# Minibinder mutations against Sjogren's syndrome scleroderma autoantigen 1

The target is Sjogren's syndrome scleroderma autoantigen 1 from the TACK group, or possibly one domain of it.

Target sequence: MTKDTKTIKEMADLLRQGATLTKHSCPACSSPLFKLRSGDLWCVNCQKRVIIVKEGEKEPEINQAPAFSSLESTLLEKIKAIEKQLAEETESEKLQRLGATLSTLLESLEKTQKMNKAS

Starting binder: SAFERRATRIARRFMRVAAYLLEENPGDEDIERMLMRNFMNFIRLLEEELGNGVIEVDGARIGKHVIPMRIRRIPPHQ

Modelled complex:
């Protein structure tokens, strides 16, 4: 059982107990924070209560972690894996399939990068 | 935007939790209503943060209800 699956089960338990989803992410791990019946904000991933400081008004949002978009990073990782396979593969049919896959991933990456820059 | 990315990340995690609950409790209308209410409250909180914006979320399903999965900010109606 993966850590992610265990976390999903715990979040489900919280919801059944009356917790509600909030608009906040945990400052340490970015996991969604749940508001317990007590009013406390809870991070299931960290297993800790979280206090949101409201008076600084704006969070330090400036440092856009958008360069670490999970989709963009995933696509880059898959592209790298395909490059490695291409270097090792010698059968022409498999090379053709790997090339097609790479082309699709590159197109998806381009679209993802445009979305990250747009607007 | 950072707002849209945060909101989408939270929504996607919630939808995974919702799918888990619905698979474990097929046809349970109380769970479906709880999940829908919880998600709609989340959307309300996002709209409050925007002030004068409207939230459009691209497609998701909770039981027989379809709820968008991607969160986008829409300017107020002119």
């Amino acid at each position: 059982m993966t850590k992610d699956t265990k976390t999903i089960k715990e979040m489900a338990d919280l919801l059944r107990q009356g917790a509600t989803l909030t608009k906040h992410s945990c400052p340490a791990c970015s996991s969604p924070l749940f508001k317990l019946r007590s009013g406390d904000l809870w991070c299931v991933n960290c297993q800790k209560r979280v206090i949101i400081v409201k008076e600084g008004e704006k969070e330090p949002e400036i440092n856009q972690a958008p360069a670490f978009s999970s989709l963009e990073s995933t696509l880059l990782e898959k592209i790298k894996a395909i490059e490695k396979q291409l270097a090792e593969e010698t059968e022409s049919e498999k090379l053709q399939r790997l090339g097609a896959t790479l082309s699709t991933l590159l197109e998806s990456l381009e679209k993802t990068q445009k979305m990250n820059k747009a607007s | 935007s950072a707002f849209e990315r945060r909101a989408t990340r939270i929504a996607r995690r919630f939808m995974r939790v919702a799918a888990y609950l619905l698979e474990e409790n097929p046809g349970d209308e109380d769970i479906e209503r709880m999940l829908m209410r919880n998600f709609m409250n989340f959307i309300r909180l996002l709209e409050e943060e925007l002030g004068n914006g409207v939230i459009e979320v691209d497609g998701a399903r909770i039981g027989k209800h379809v709820i968008p999965m991607r969160i986008r900010r829409i300017p107020p109606h002119q």

All structures and binding effects here are a model's predictions, presumably sensible but never measured.

## The helical face

The first variant puts threonine in place of binder Arg13, isoleucine in place of Leu21 and glutamate in place of Leu45. Arg13 pairs with target Asp4 and touches Ile8, Met11 and Pro32; Leu21 meets target Ala12, Leu15 and Arg16; Leu45 meets target Lys23. Predicted binding is about unchanged, so the start remains the incumbent. Thr13 gives up target Asp4 and Ile8, and Ile21 gives up Arg16, but Glu45 hydrogen-bonds to the target's Lys23 backbone, perhaps compensating.

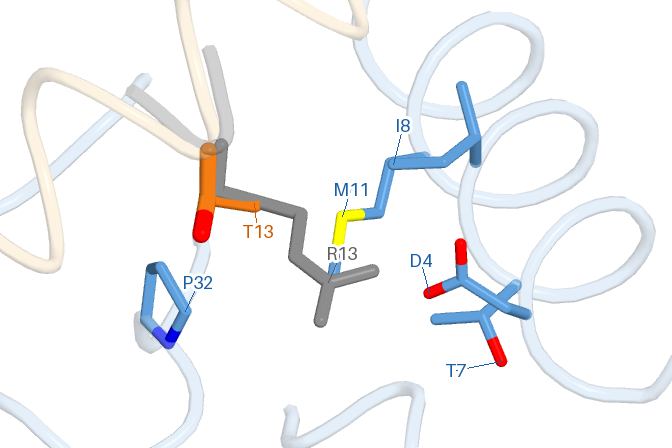
Threonine (orange) in place of binder Arg13 (gray), with target Asp4, Ile8, Met11 and Pro32 in blue. In every panel, a dashed line is a polar contact in that particular model; the text counts only contacts that most of the models share.

Next come methionine in place of Ile10, which rests on target Leu21, Lys23 and Pro32, and glutamine in place of Ile31, which has no stable contact. This variant is predicted to bind more weakly. Met10 trades target Leu21 for His24, and binder Glu49 loses its salt bridge to target Lys23. Branched isoleucine may fit this spot better.

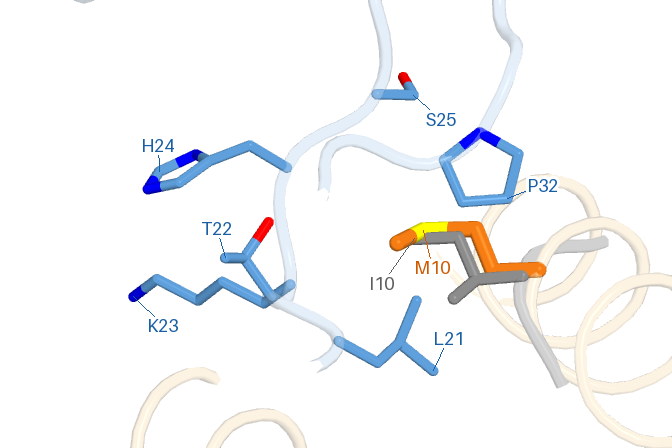
Methionine in place of Ile10, near target Leu21, Lys23, His24 and Pro32.

Another variant has aspartate in place of Arg6, leucine in place of Phe14 and glutamine in place of the noncontacting Arg70. Arg6 hydrogen-bonds to the backbone of target Lys23, while Phe14 covers target Leu15 and Leu21. The result is far inferior by the score. No reliable binding arrangement emerges, plausibly because both an aromatic anchor and a hydrogen-bond donor are gone.

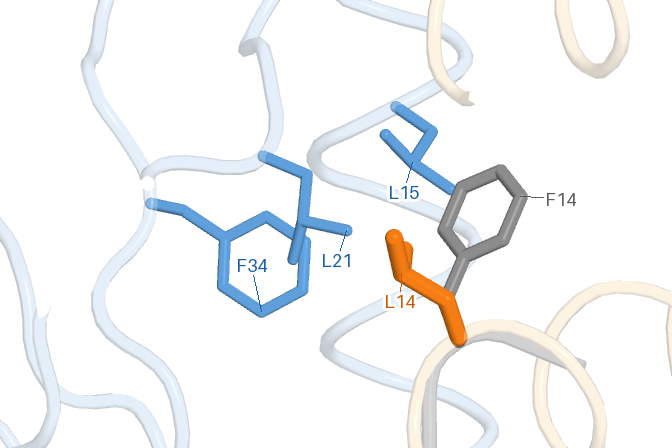
Leucine in place of Phe14, overlaid on the earlier pose beside target Leu15, Leu21 and Phe34.

Threonine in place of Arg13, the partner of target Asp4, returns with methionine in place of Glu47 and asparagine in place of His65, two residues without steady contacts. The combination is predicted to bind more tightly and becomes the incumbent. The binder sits differently, with Thr13 on target Met11 and Pro32, and binder Arg37 and Asn41 against target Ile62. Neither Met47 nor Asn65 finds a lasting partner, and no single mutation can take the credit.

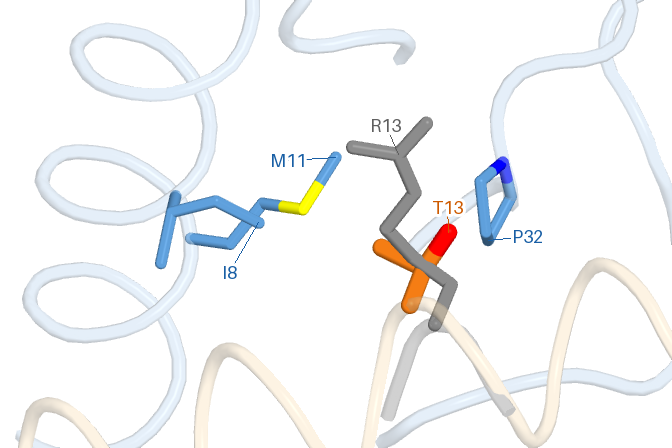
Threonine in place of Arg13 by target Ile8, Met11 and Pro32, with the old binder superimposed on the new pose.

## The helical face and the strands beyond it

Leucine in place of Glu56, isoleucine in place of Asp58 and isoleucine in place of Pro68 all alter binder strand residues lacking regular target contact. Together they are predicted to destabilize the complex greatly. The new side chains stay unengaged, the pose shifts, and binder Arg37 leaves target Ile62. Contacts explain little here; the binder's own fold may be disturbed.

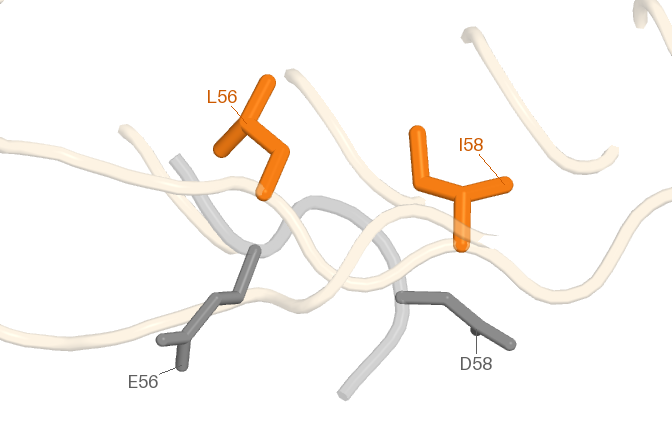
Isoleucine in place of Asp58 and leucine in place of Glu56, with the old binder overlaid and no target residue nearby.

The next mutations are glutamine in place of Val17, tryptophan in place of Asn41 and leucine in place of Asp58. Val17 nestles among target Ile8, Met11 and Ala12, and Asn41 touches target Ile62. A much weaker binder is expected. Its placement is uncertain, and a polar amide in a hydrophobic patch is only one possible cause.

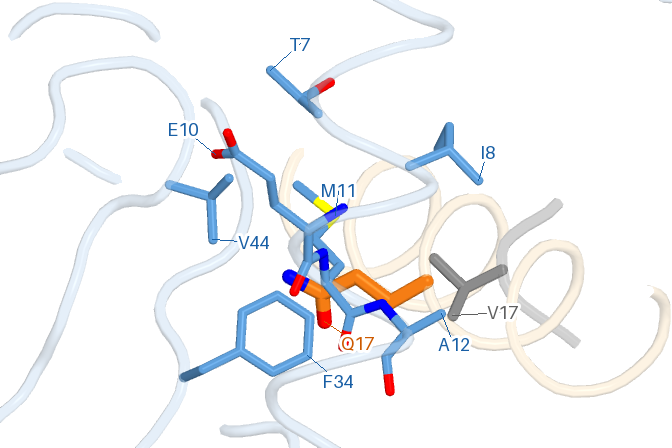
Glutamine in place of Val17, overlaid on the earlier pose near target Ile8, Met11 and Ala12.

The same target contacts are at stake with leucine in place of Val17 and valine in place of Asn41, joined by valine in place of the noncontacting Ile71. By the score this is far inferior, again without a dependable pose. Hydrophobicity alone may not suffice at binder position 17, although both of these variants also remove Asn41.

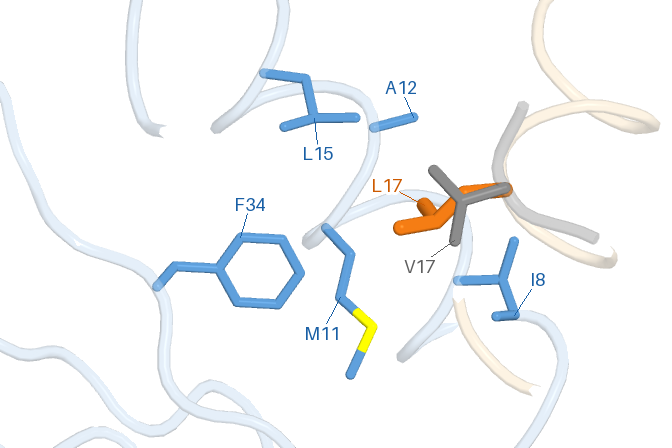
Leucine in place of Val17, among target Ile8, Met11, Ala12 and Leu15.

Arginine in place of Phe14, the ring over target Leu15 and Leu21, comes with leucine in place of Arg61, which has no steady partner. Predicted binding is much weaker, and the binder cannot be placed reliably. Burying a charge against leucines is the likely cost.

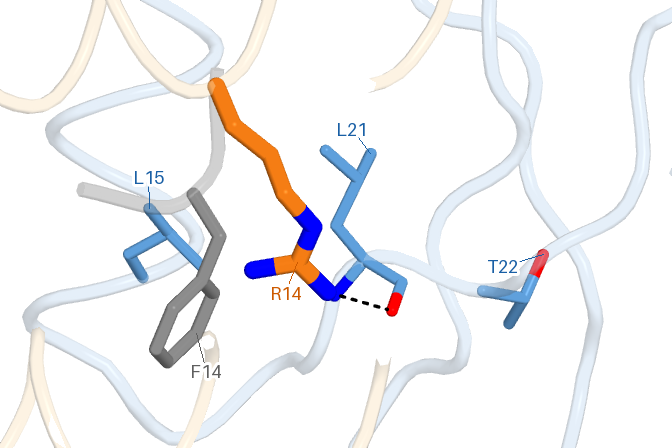
Arginine in place of Phe14, facing target Leu15, Leu21 and Thr22.

Arginine now goes back in place of Thr13, which touches target Met11 and Pro32, alongside glutamate in place of Asp58. The pair is predicted to destabilize the complex. Arg13 regains target Ile8 and the Asp4 salt bridge, but the binder shifts and its Arg37 loses target Ile62. Threonine may suit this pose better, though the Asp58 mutation could also be responsible.

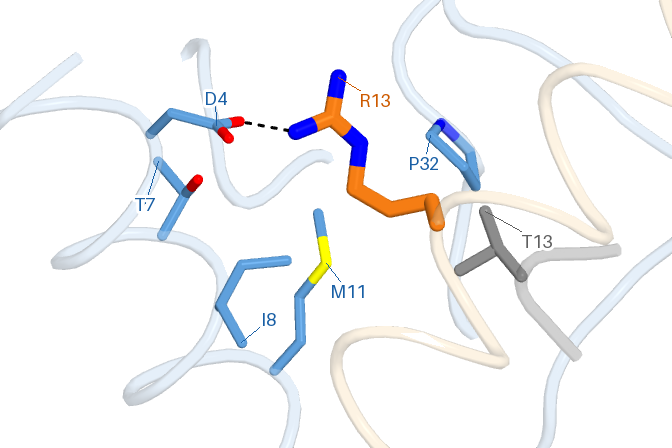
Arginine in place of Thr13, with target Asp4, Ile8, Met11 and Pro32.

Another variant combines isoleucine in place of Phe14, tryptophan in place of Arg16 and arginine in place of Asp58. Phe14 spans target Leu15 and Leu21; Arg16 pairs with target Asp4 and leans on Ile8. This is expected to be a far weaker binder. In a different pose, Ile14 reaches only target Leu21, and Trp16 touches target Thr2 and Ile8 with no salt bridge. Poorer coverage of the leucines probably contributes.

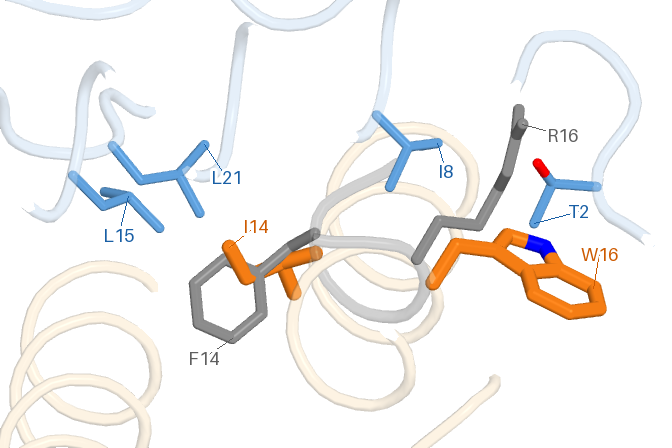
Tryptophan in place of Arg16 and isoleucine in place of Phe14, old binder overlaid, by target Thr2, Ile8, Leu15 and Leu21.

Phenylalanine in place of Val17, on target Ile8, Met11 and Ala12, is joined by glutamine in place of Leu45 and aspartate in place of Glu49. Both Leu45 and Glu49 contact target Lys23, and Leu45 also reaches target Thr22 and Glu59. The variant is inferior by the score. Phe17 gains target Leu15, Leu21 and Phe34 but loses Ile8, while Gln45 and Asp49 retain target Lys23. The pose changes, perhaps to accommodate the ring.

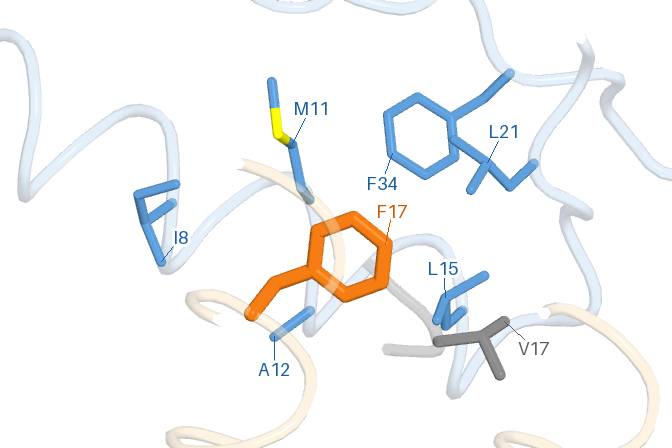
Phenylalanine in place of Val17, old binder overlaid, near target Met11, Leu15, Leu21 and Phe34.

Next are aspartate in place of Ile31, asparagine in place of Phe42 and asparagine in place of Asp58. Ile31 only grazes target Arg16, whereas Phe42 lies across target Leu21, Thr22 and Lys23. The design is predicted to bind far more weakly. In an altered pose, Asp31 pairs with target Arg16 and Asn42 hydrogen-bonds to the target's Thr22 backbone. These polar gains may not repay the lost aromatic packing.

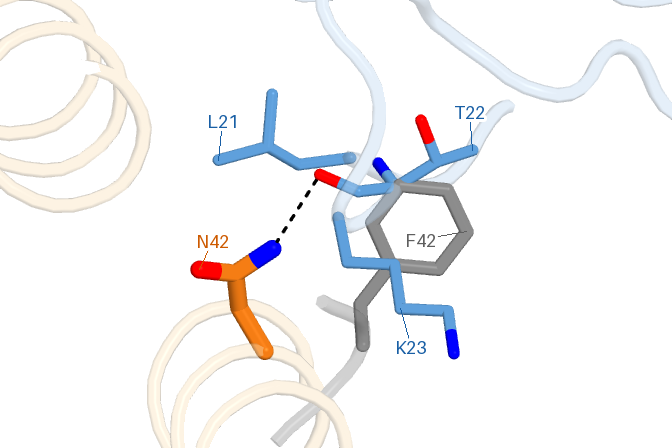
Asparagine in place of Phe42, old binder overlaid, against target Leu21, Thr22 and Lys23.

## The binder's loop and second strand

Proline in place of Lys64 and isoleucine in place of Pro68 change two residues with no consistent target contact. They are predicted to stabilize the complex, and this variant becomes the incumbent. In a new pose, Pro64 touches target Asn63, and Ile68 fits among target Ile51, Val53, Glu59, Pro60 and Ile62. The binder's second strand pairs with the target's backbone at Arg49, Ile51 and Val53.

Proline often suits a turn but disrupts a strand, so moving it plausibly helps this pairing. Ile68 found no partner when Glu56 and Asp58 were also mutated, so any benefit seems to depend on context.

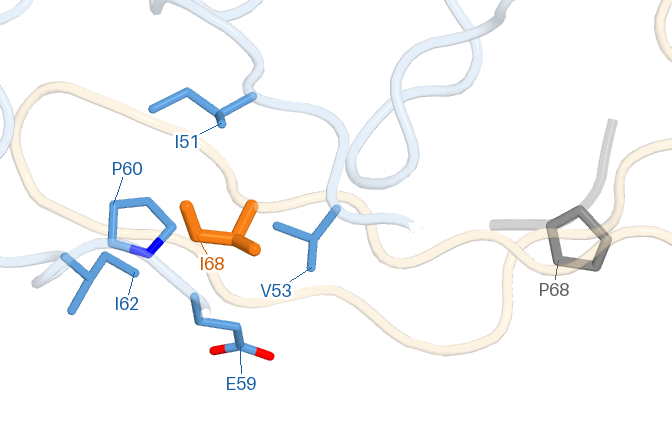
Isoleucine in place of Pro68, old binder overlaid, with target Ile51, Val53, Glu59, Pro60 and Ile62.

## Along the helices and the paired strands

The following variant has leucine in place of Arg9, which touches target Ser30, and leucine in place of Val66, which touches target Arg49, Ile51 and Ala65. It is about level by the score, and the incumbent stays. Leu9 keeps target Ser30, suggesting that charge is dispensable there. Leu66 loses target Ala65 and binder Asn65 loses its backbone bond to target Arg49, apparently at little net cost.

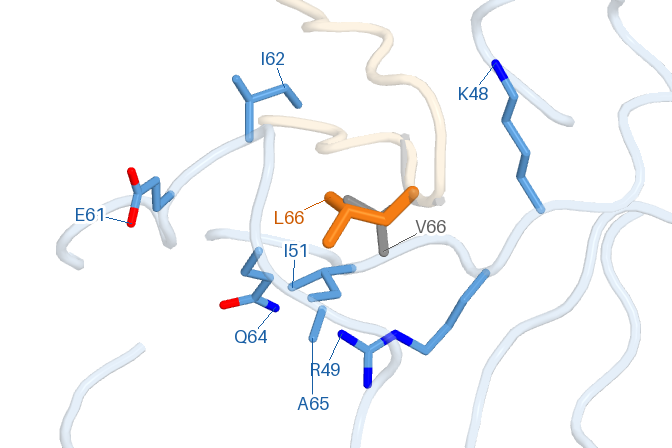
Leucine in place of Val66, near target Arg49, Ile51 and Ala65.

Glutamate in place of Arg16, the partner of target Asp4 and Ile8, accompanies glutamine in place of Tyr20, which covers target Ile8, Lys9 and Ala12. Expected binding hardly changes, and neither mutation is kept. Glu16 merely brushes target Ile8, Gln20 retains only Ile8, and binder Leu21 gains target Leu15. The lost salt bridge seems to matter little.

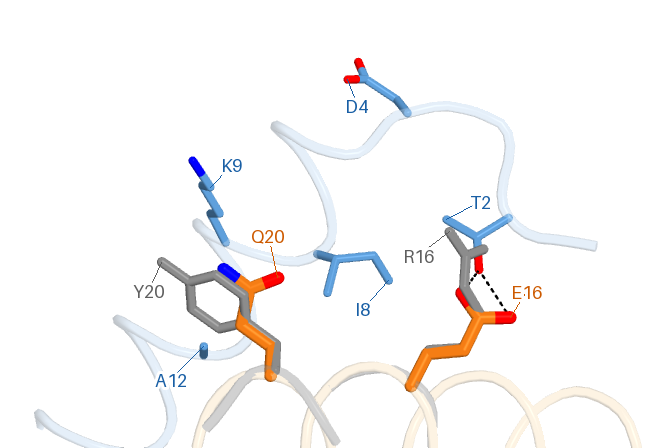
Glutamine in place of Tyr20 and glutamate in place of Arg16, by target Asp4, Ile8, Lys9 and Ala12.

Tryptophan in place of Leu45, on target Lys23, comes with tyrosine in place of Met69, which touches target His24, Pro27 and Ile52. The variant is predicted to bind about as tightly as the incumbent, which is retained. Trp45 stays on target Lys23; Tyr69 adds target Val50 and preserves the backbone bonds to Ile51 and Val53. Losses elsewhere, including binder Phe14 on target Leu15, may cancel any gain.

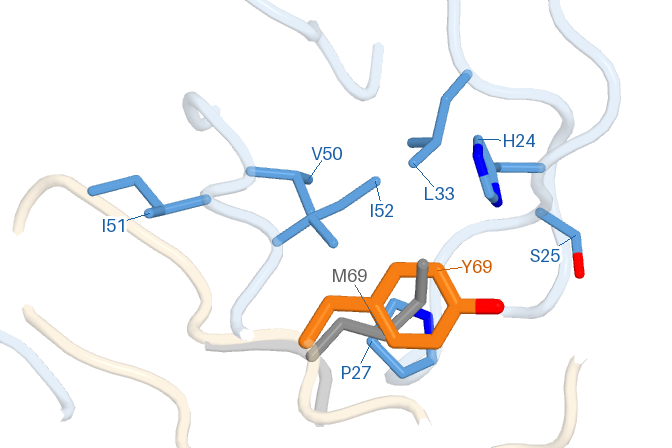
Tyrosine in place of Met69, beside target His24, Pro27, Val50 and Ile52.

## The whole interface

The best design carries Thr13, Met47, Pro64, Asn65 and Ile68, and is far superior to the start by the score, with a confidently predicted interface.

Final binder: SAFERRATRIARTFMRVAAYLLEENPGDEDIERMLMRNFMNFIRLLMEELGNGVIEVDGARIGPNVIIMRIRRIPPHQ

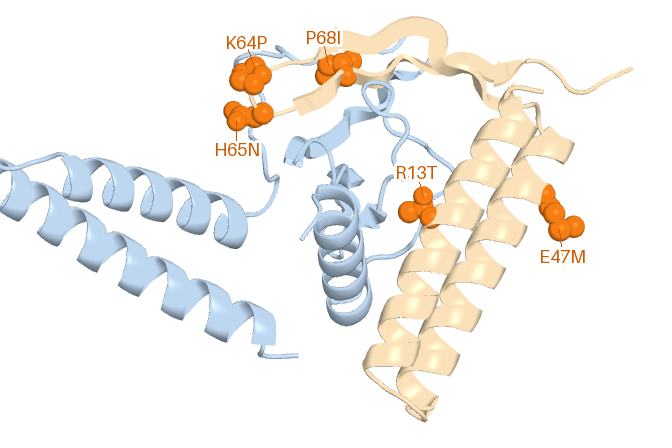
The final complex, with the target pale blue, the binder pale orange and side chains that differ from the start as orange spheres.

The predictions favor a binder that grips two surfaces. Its helices cover the target's hydrophobic patch from Ile8 to Leu21 with branched Ile10, compact Val17 and aromatic Phe14 and Phe42, while binder Arg6 and Glu49 hold target Lys23. Its second strand, proline-free from Val66 to Ile71, pairs with the target's Arg49 to Val53 segment and adds hydrophobic packing through binder Val66, Ile67, Ile68, Met69 and Ile71.

Binder positions 9, 16, 20, 21 and 45 appear more tolerant, and 66 and 69 accept the larger side chains tried. The predictions argue against smaller or polar replacements at 14 and 42, larger residues at 17, and trading hydrophobic packing for polar bonds. They also favor keeping binder Asp58, since every variant that changes it is inferior despite its lack of direct contact. Because the mutations come in groups, each of these preferences remains an inference.